# Mutating an antibody against a bacterial cupin

The target was a bacterial cupin type-2 domain-containing protein, and the sequence used may represent just one domain of it. The binding site lay mostly on its strands and partly on loops, mixing hydrophobic side chains with acidic and polar ones.

Target sequence: MGNLWQLPDPLPDQEQFDLLLQNSNITLERIVSSGQITPAGEWYDQDRAEWVVLLQGKAEITYDTGELISLNQGDYLLIPARKKHRVTFTSQQPPCIWLALHFS

Starting antibody Fv: VH: QVQLVQSGAEMKKPGSSVKVSCKASGGSFDDSAFDWVRQAPGQGLEWMGGINLSFDFIKYAEKFQGRLTITADRATNTAYMELSSLRFEDTAIYYCARRSNEPYLSYVLAYWGQGTLVTVSS VL: DIVMTQSPLSLPVTPGEPASISCRSNQSLVRSRGANFLNWYLQRPGQSPQVLIYFASRRLPGVPDRFSGSGSGTDFTLKISRVEAEDVGVYYCMQSLDLPRTFGPGTKVDIK

The predicted pose of the binder on its target:
Amino acid sequence: MGNLWQLPDPLPDQEQFDLLLQNSNITLERIVSSGQITPAGEWYDQDRAEWVVLLQGKAEITYDTGELISLNQGDYLLIPARKKHRVTFTSQQPPCIWLALHFS
Amino acid sequence: QVQLVQSGAEMKKPGSSVKVSCKASGGSFDDSAFDWVRQAPGQGLEWMGGINLSFDFIKYAEKFQGRLTITADRATNTAYMELSSLRFEDTAIYYCARRSNEPYLSYVLAYWGQGTLVTVSS
Amino acid sequence: DIVMTQSPLSLPVTPGEPASISCRSNQSLVRSRGANFLNWYLQRPGQSPQVLIYFASRRLPGVPDRFSGSGSGTDFTLKISRVEAEDVGVYYCMQSLDLPRTFGPGTKVDIK
């Protein structure tokens, strides 16, 4: 049994990634952010689609098309496989708690 | 102070089976994940499979599917692997490793047993 | 399966000198958020492996700062700024992105 709301104290300088469940088809992880963003000029994509929900905090994801997506607590989205994106904002107070499901 | 203590060395004949134990102390056994990694003489590390006790998930590397069985006994806090139909090339040191439950370390094989030498010879 | 390679496979060093070990994967080890799912382990002679570096560049507590990891995507490097006698052993990279977990072939660091 675990609690996604239970965070380390103090929070580290870099995003925290906690593996919750993994098999051949899925990876489920918690991500904790507090002000970290994707460095300017960098973009990420990946082979698997990602369904992600923001459980706490506020965040912003930007696609390489220029589209901005603001996320508040409870908001979720699907990032398709191979879709280039950046995280362009994460709140510090409160820190962001994300639940991410990577799947094929 | 997590510790993993494995069973002792084994001498086995081809075609037989071996069962290696890994007794864990420290931390919560029921919330742990355990991986088995082997190392043939003079060779590198090879991941064989693992068990996640929180979710009763077991995954085997395809190479070992059908020959490898991973189990655990919560009453004794002991993880096991059993490798059947042993061949000469299965001679190796077999390690158990435990995934860390600490933040940032859930993707890491943080705690290792001392290893168990299994020798397969005629 | 993700294939990991390392170079060199053998690295004789003089104590006090730097060492550099390369690791390469046949697939990117980056997911969203830019983290690289790459670990470094050291196996000293006669011992079990121990983890030194996770997420390509983050040292575990208690690992001396002479060890540093770098790289992204498919190319990674472990550096030892000044090799000490206790650093002798075999260094393995491992990807933690997917199952099965896969290791590089190892780099044996030894005193010449």

Structures and binding changes alike came from a prediction model and its scoring of the interface, with nothing measured in the lab. Each candidate was made from the running best and compared with it. Antibody residues are labelled heavy or light and numbered sequentially along each chain; residues without a chain label belong to the target.

## Candidate 1: heavy Phe55 to Met and Phe57 to Ile; light Phe55 to Tyr and Leu97 to Thr

These four mutations came out far behind the starting design in the prediction. Both heavy phenylalanines had rested against Leu21, light Phe55 against Phe17, and the backbone of light Leu97 had hydrogen-bonded to Gln22. The variant could not be placed reliably. Lost aromatic packing may have contributed, but no single mutation could be blamed.

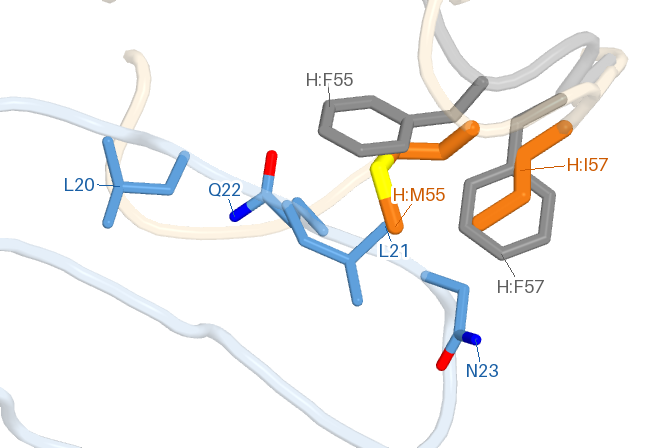
Heavy Phe55 to Met and Phe57 to Ile near Leu20 and Leu21, with old side chains gray, new ones orange and target residues blue. These views use one predicted model apiece and draw its polar contacts as dashes; the text follows the consensus of the predictions, so the two can differ.

## Candidate 2: light Arg31 to Thr

Threonine here was predicted to be severely damaging. The arginine had formed a salt bridge with Glu29 and lain against His102; without it, the binding mode became uncertain. A short, neutral side chain probably could not span the same distance.

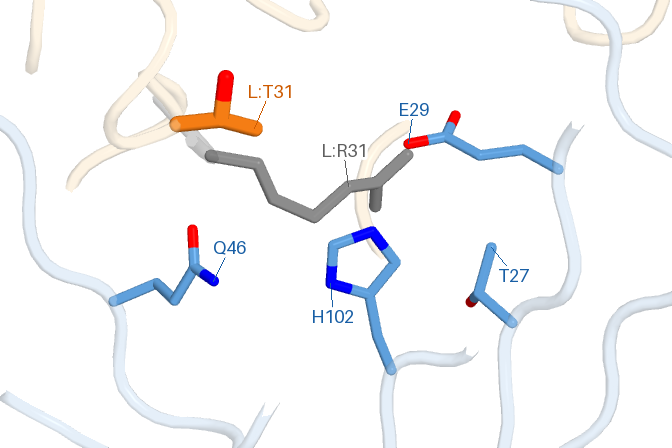
Light Arg31 to Thr, laid onto the earlier design's pose, near Glu29 and His102.

## Candidate 3: heavy Tyr107 to Ser; light Leu99 to Asp

This pair was far inferior by the score. Heavy Tyr107 had covered Phe17 and Leu19 while hydrogen-bonding to Glu29, and light Leu99 had leaned on Gln22 and Asn23. No dependable complex emerged. Both mutations removed nonpolar surface, so either could have been responsible.

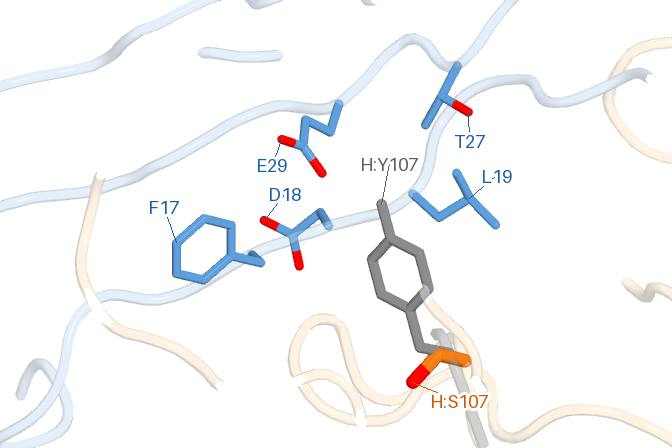
Heavy Tyr107 to Ser beside Phe17, Leu19 and Glu29.

## Candidate 4: heavy Asn101 to Asp; light Val30 to Thr, Phe37 to Tyr and Leu60 to Phe

This set came out ahead in the prediction, and all four mutations entered the running best. Light Phe37 had only grazed Glu29, whereas tyrosine, with its added hydroxyl, hydrogen-bonded to it. Light position 30 traded packing against Tyr44 for a faint touch on Asp45, and the other two positions made no lasting contact before or after.

Elsewhere, heavy Phe55 reached Leu20, and light Ser32 gained contacts with Gln46 and His85. The tyrosine's bond was a plausible source of the gain, though it was never tested alone.

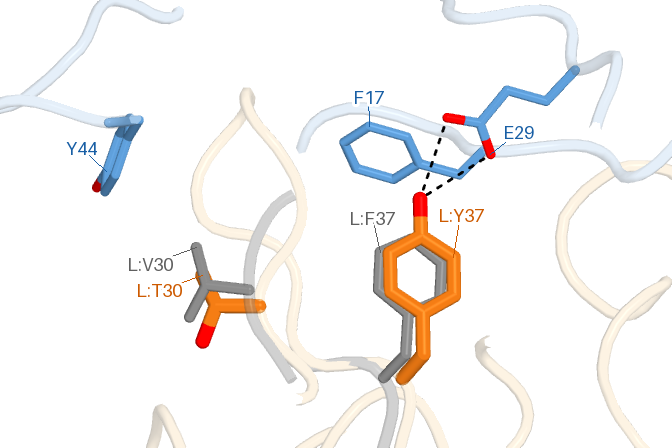
Light Phe37 to Tyr and Val30 to Thr with Phe17, Glu29 and Tyr44.

## Candidate 5: heavy Phe57 to Trp and Ser106 to Asn; light Phe55 to Tyr and Leu99 to Lys

The prediction put this combination far behind the new running best. Heavy Ser106 had hydrogen-bonded to the backbone of Leu19, while the other three residues had contacted Leu21, Phe17, Gln22 and Asn23. Every replacement was larger or longer, suggesting crowding, but there was no trustworthy structure to confirm it.

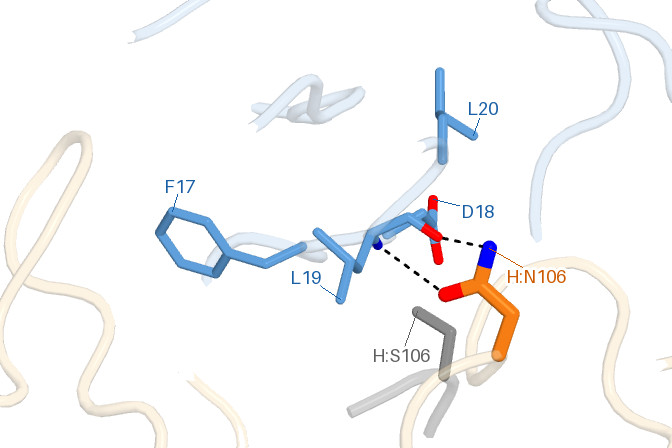
Heavy Ser106 to Asn along the target strand from Phe17 to Leu20.

## Candidate 6: heavy Asp31 to Ile

Isoleucine was predicted to be tolerated, scoring about the same, and was not kept. The aspartate's hydrogen bond to the Met1 backbone gave way to a glancing contact. Light Ser32 lost Gln46, and light Arg31 switched its salt bridge from Glu29 to Asp47, approaching the like-charged Arg48. The lost contacts therefore appeared dispensable or replaceable.

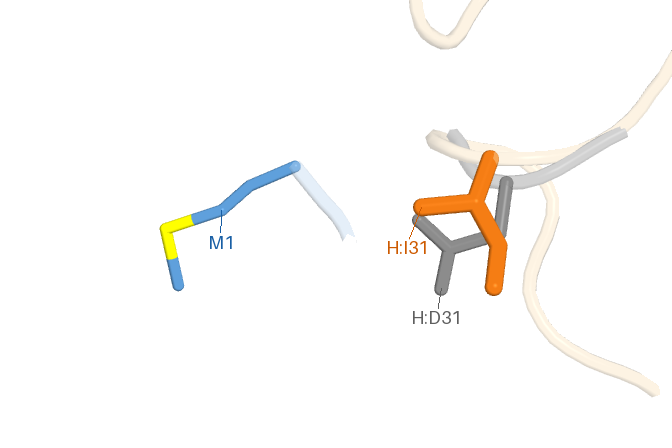
Heavy Asp31 to Ile next to Met1.

## Candidate 7: heavy Phe57 to Tyr; light Arg31 to Thr

By the score, this double mutant was greatly inferior. The original residues had engaged Leu21, Glu29 and His102, and their replacements could not be located with confidence. The threonine had already been costly alone, so little could be learned about the tyrosine.

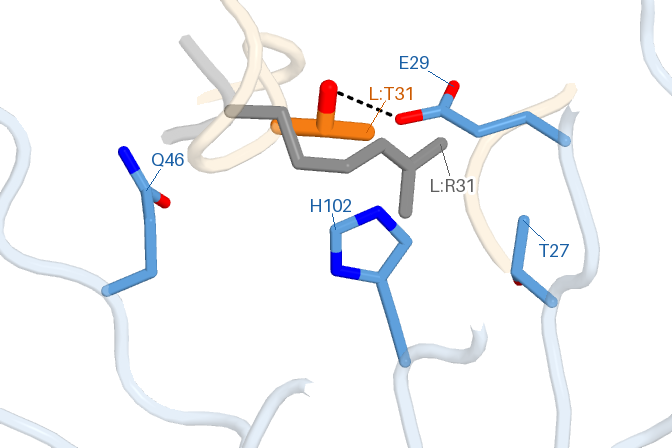
Light Arg31 to Thr among Thr27, Glu29, Gln46 and His102.

## Candidate 8: light Ser32 to Gln and Arg33 to Tyr

Changing these neighbours was predicted to be highly damaging. Light Ser32 had hydrogen-bonded to Glu50 and, through its backbone, to Gln46 and His85. Light Arg33 had paired with Glu15 while nestling among Phe17, Ile31, Val87 and Trp98. The variant found no convincing fit, perhaps because glutamine needed more room or because tyrosine lacked the charge.

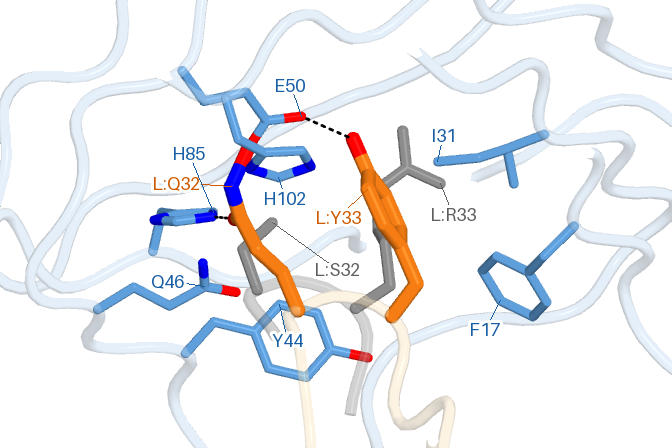
Light Ser32 to Gln and Arg33 to Tyr near Phe17, Ile31, Glu50 and His85.

## Candidate 9: heavy Pro103 to Phe and Tyr104 to Arg; light Ser32 to Gly and Ala35 to Ser

This candidate fell far behind in the prediction, and its placement was unresolved. Heavy Pro103 had skimmed Phe17, Asp18 and Arg30, and heavy Tyr104 had met Gln16 and made a backbone hydrogen bond to Asp18. Light Ala35 had sat against Phe17, and light Ser32 had bonded to Gln46, Glu50 and His85. Removing a proline and adding a glycine may have loosened both loops.

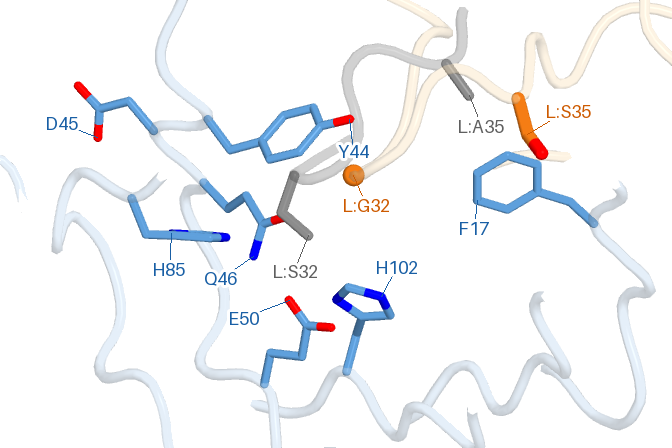
Light Ser32 to Gly and Ala35 to Ser near Phe17, Gln46 and Glu50.

## Candidate 10: light Arg31 to Thr

Tried alone on the updated running best, this mutation was again far inferior by the score. This time the contacts could be read: threonine merely brushed Tyr44, Gln46 and His102, replacing neither the Glu29 salt bridge nor the His102 packing. That supported the idea that it was too short.

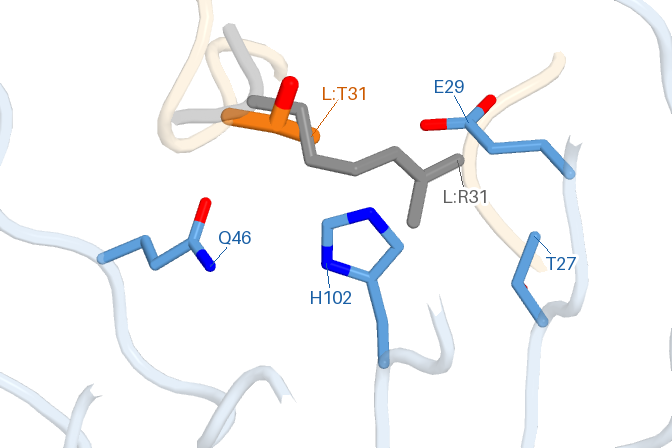
Light Arg31 to Thr with Glu29, Gln46 and His102.

## Candidate 11: light Arg58 to Pro

Proline came out behind in the prediction, though less dramatically. The arginine had lain along Gln14, hydrogen-bonding to it and to the Glu15 backbone. Proline, which cannot donate hydrogen bonds, kept no stable contact. Light Arg31 and Ser32 also shifted as in candidate 6, where the score had held, so the cost probably arose at the mutated position.

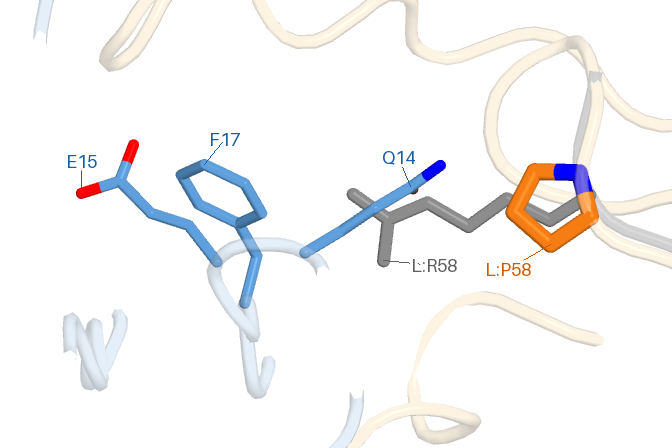
Light Arg58 to Pro beside Gln14, Glu15 and Phe17.

## Candidate 12: light Gly34 to Phe and Phe55 to Leu

Together, these mutations were predicted to be very damaging, leaving no credible arrangement. Light Gly34 had just reached Tyr44, and light Phe55 had pressed against Phe17. A ring in place of glycine might have strained the loop, or leucine might have covered Phe17 less well.

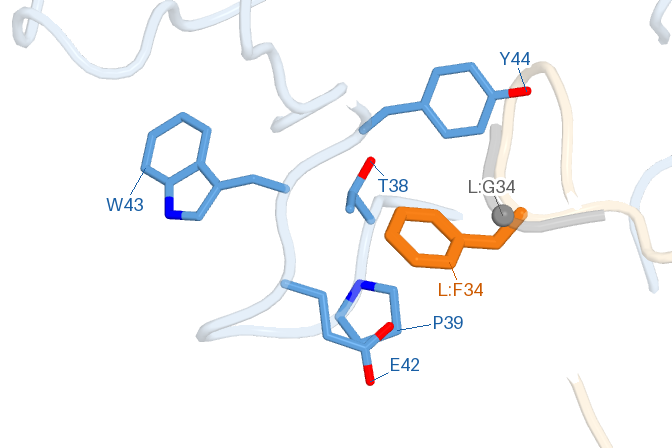
Light Gly34 to Phe near Pro39, Trp43 and Tyr44.

## Candidate 13: heavy Tyr107 to Lys; light Ser32 to Asn, Arg33 to Leu and Gly34 to Tyr

The score rated this set far inferior. It removed the heavy-chain ring that had covered Phe17 and Leu19, and rewrote the light-chain stretch facing Glu15, Tyr44 and Glu50. Leucine offered hydrophobic surface but no charge for Glu15. With the resulting geometry uncertain, the causes could not be separated.

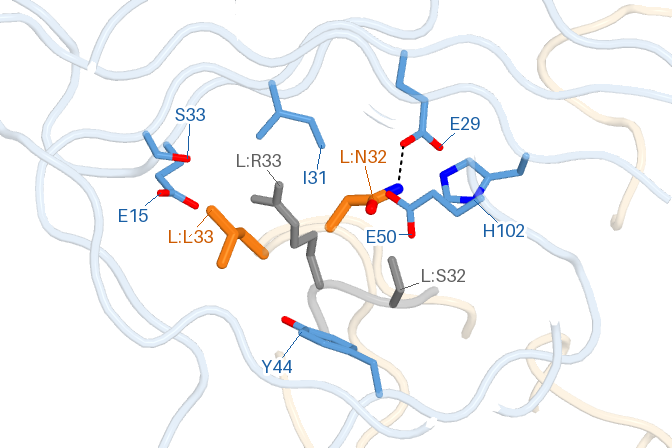
Light Ser32 to Asn and Arg33 to Leu near Glu15, Ile31 and Glu50.

## Candidate 14: heavy Asp56 to Gly; light Leu97 to Phe

This pair was predicted to be advantageous, and both joined the running best. Heavy position 56 had no persistent target contact in either form, and light Phe97 preserved the backbone hydrogen bond to Gln22. Light Arg31 even lost its Glu29 salt bridge and moved near Arg48. The contacts did not explain the gain.

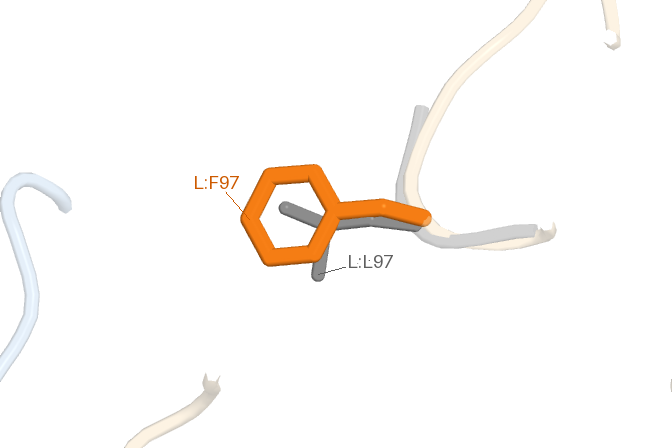
Light Leu97 to Phe, with no target residue near enough to draw.

## Candidate 15: light Arg33 to Gln

Glutamine came out far behind the new running best in the prediction, with no reliable binding mode. It could still donate hydrogen bonds, but it lacked arginine's charge for Glu15 and some of the length that had lain among Phe17, Ile31, Val87 and Trp98. Polarity alone apparently was not enough.

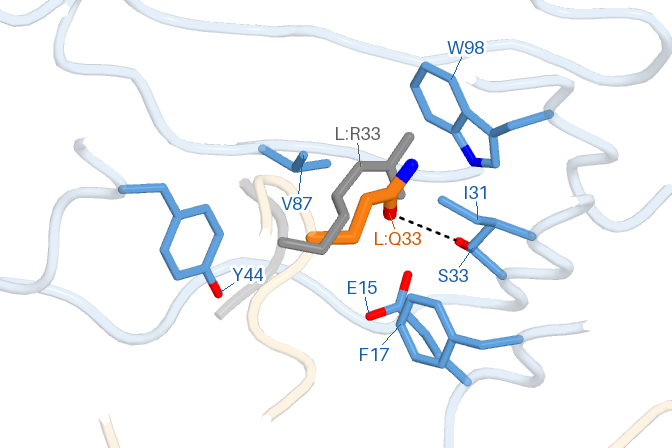
Light Arg33 to Gln among Glu15, Phe17, Ile31, Val87 and Trp98.

## Candidate 16: light Arg33 to Gly

Glycine was likewise predicted to be severely damaging. It removed the whole side chain behind the salt bridge and hydrophobic packing, and the antibody again had no clear placement. Since even the smallest residue fared badly, losing arginine seemed a likelier cause than a clash.

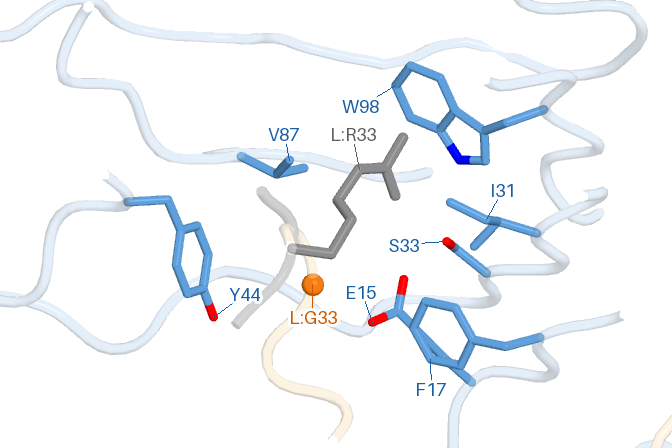
Light Arg33 to Gly with Glu15, Phe17 and Trp98.

## Candidate 17: heavy Phe57 to His, Tyr104 to Arg and Tyr107 to Trp; light Phe97 to Ile

This combination was much inferior by the score, and its modelled complex was unreliable. The heavy-chain aromatics had rested on Leu21, Pro8, Gln16, Phe17 and Leu19, while light Phe97 had bonded to Gln22 through its backbone. Reshaping so much packing surface, and losing a hydroxyl near Glu29, may have spoiled the fit.

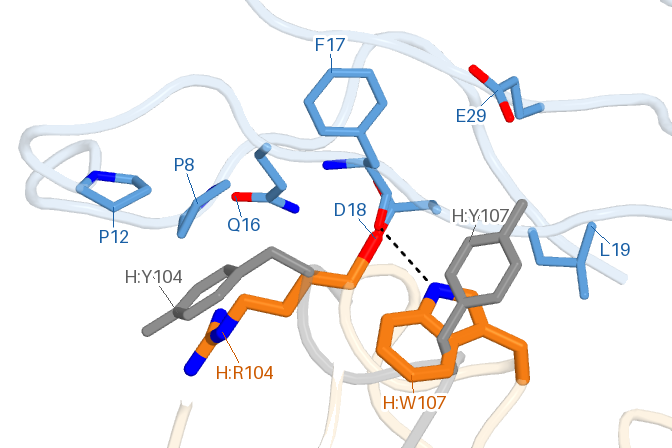
Heavy Tyr104 to Arg and Tyr107 to Trp near Gln16, Phe17, Leu19 and Glu29.

## Candidate 18: light Ser96 to Val

Valine was superior by the score and was kept. Neither residue contacted the target consistently. However, light Arg31 regained its salt bridge with Glu29 and light Tyr37 settled against the same glutamate, while heavy Tyr107 lost its packing with Phe17. Valine may have acted indirectly, by adjusting the neighbouring loops.

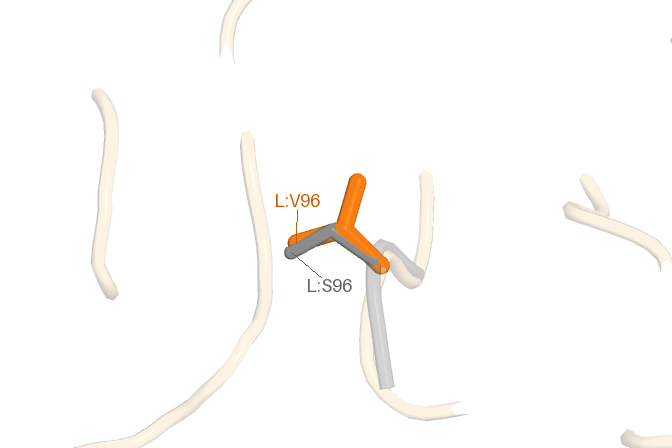
Light Ser96 to Val, with no target residue close enough to show.

## The final design

Candidate 18 was the overall best, far superior to the start by the score and with a confidently predicted interface. It carried heavy Asp56 to Gly and Asn101 to Asp, plus light Val30 to Thr, Phe37 to Tyr, Leu60 to Phe, Ser96 to Val and Leu97 to Phe.

Final sequence: VH: QVQLVQSGAEMKKPGSSVKVSCKASGGSFDDSAFDWVRQAPGQGLEWMGGINLSFGFIKYAEKFQGRLTITADRATNTAYMELSSLRFEDTAIYYCARRSDEPYLSYVLAYWGQGTLVTVSS VL: DIVMTQSPLSLPVTPGEPASISCRSNQSLTRSRGANYLNWYLQRPGQSPQVLIYFASRRFPGVPDRFSGSGSGTDFTLKISRVEAEDVGVYYCMQVFDLPRTFGPGTKVDIK

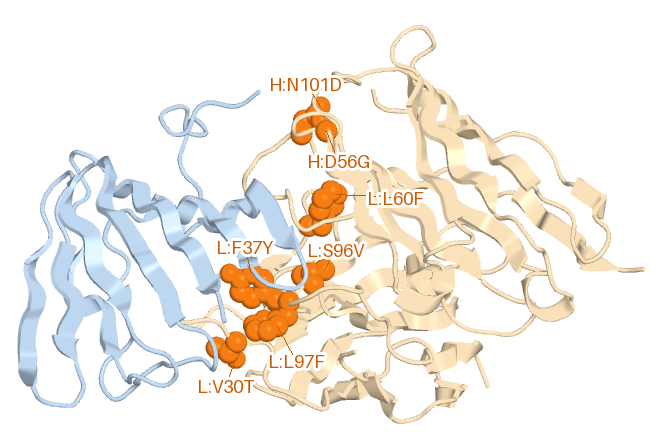
The whole final complex, with the target pale blue, the antibody pale orange and side chains that differ from the start as orange spheres.

## What this target wants from a binder

Most clearly, the predictions favored two long, positive side chains in the first light-chain loop. Light Arg33 combined a salt bridge to Glu15 with packing among Phe17, Ile31, Val87 and Trp98. Light Arg31 reached His102 and Glu29, although that particular salt bridge came and went in well-scoring designs. Light Arg58, a hydrogen-bond donor to Gln14 and Glu15, was also preferred over proline.

With evidence only from combined mutations, the favored designs kept a small polar residue at light 32, tyrosines at light 37 and heavy 107 to bond with Glu29, and phenylalanines at light 55 and heavy 55 and 57 to cover Phe17, Leu20 and Leu21.

The predictions argued against shortening those arginines or replacing several well-packed side chains together. The gains came from leaving that core in place and changing positions whose side chains lay at its edge or off the target.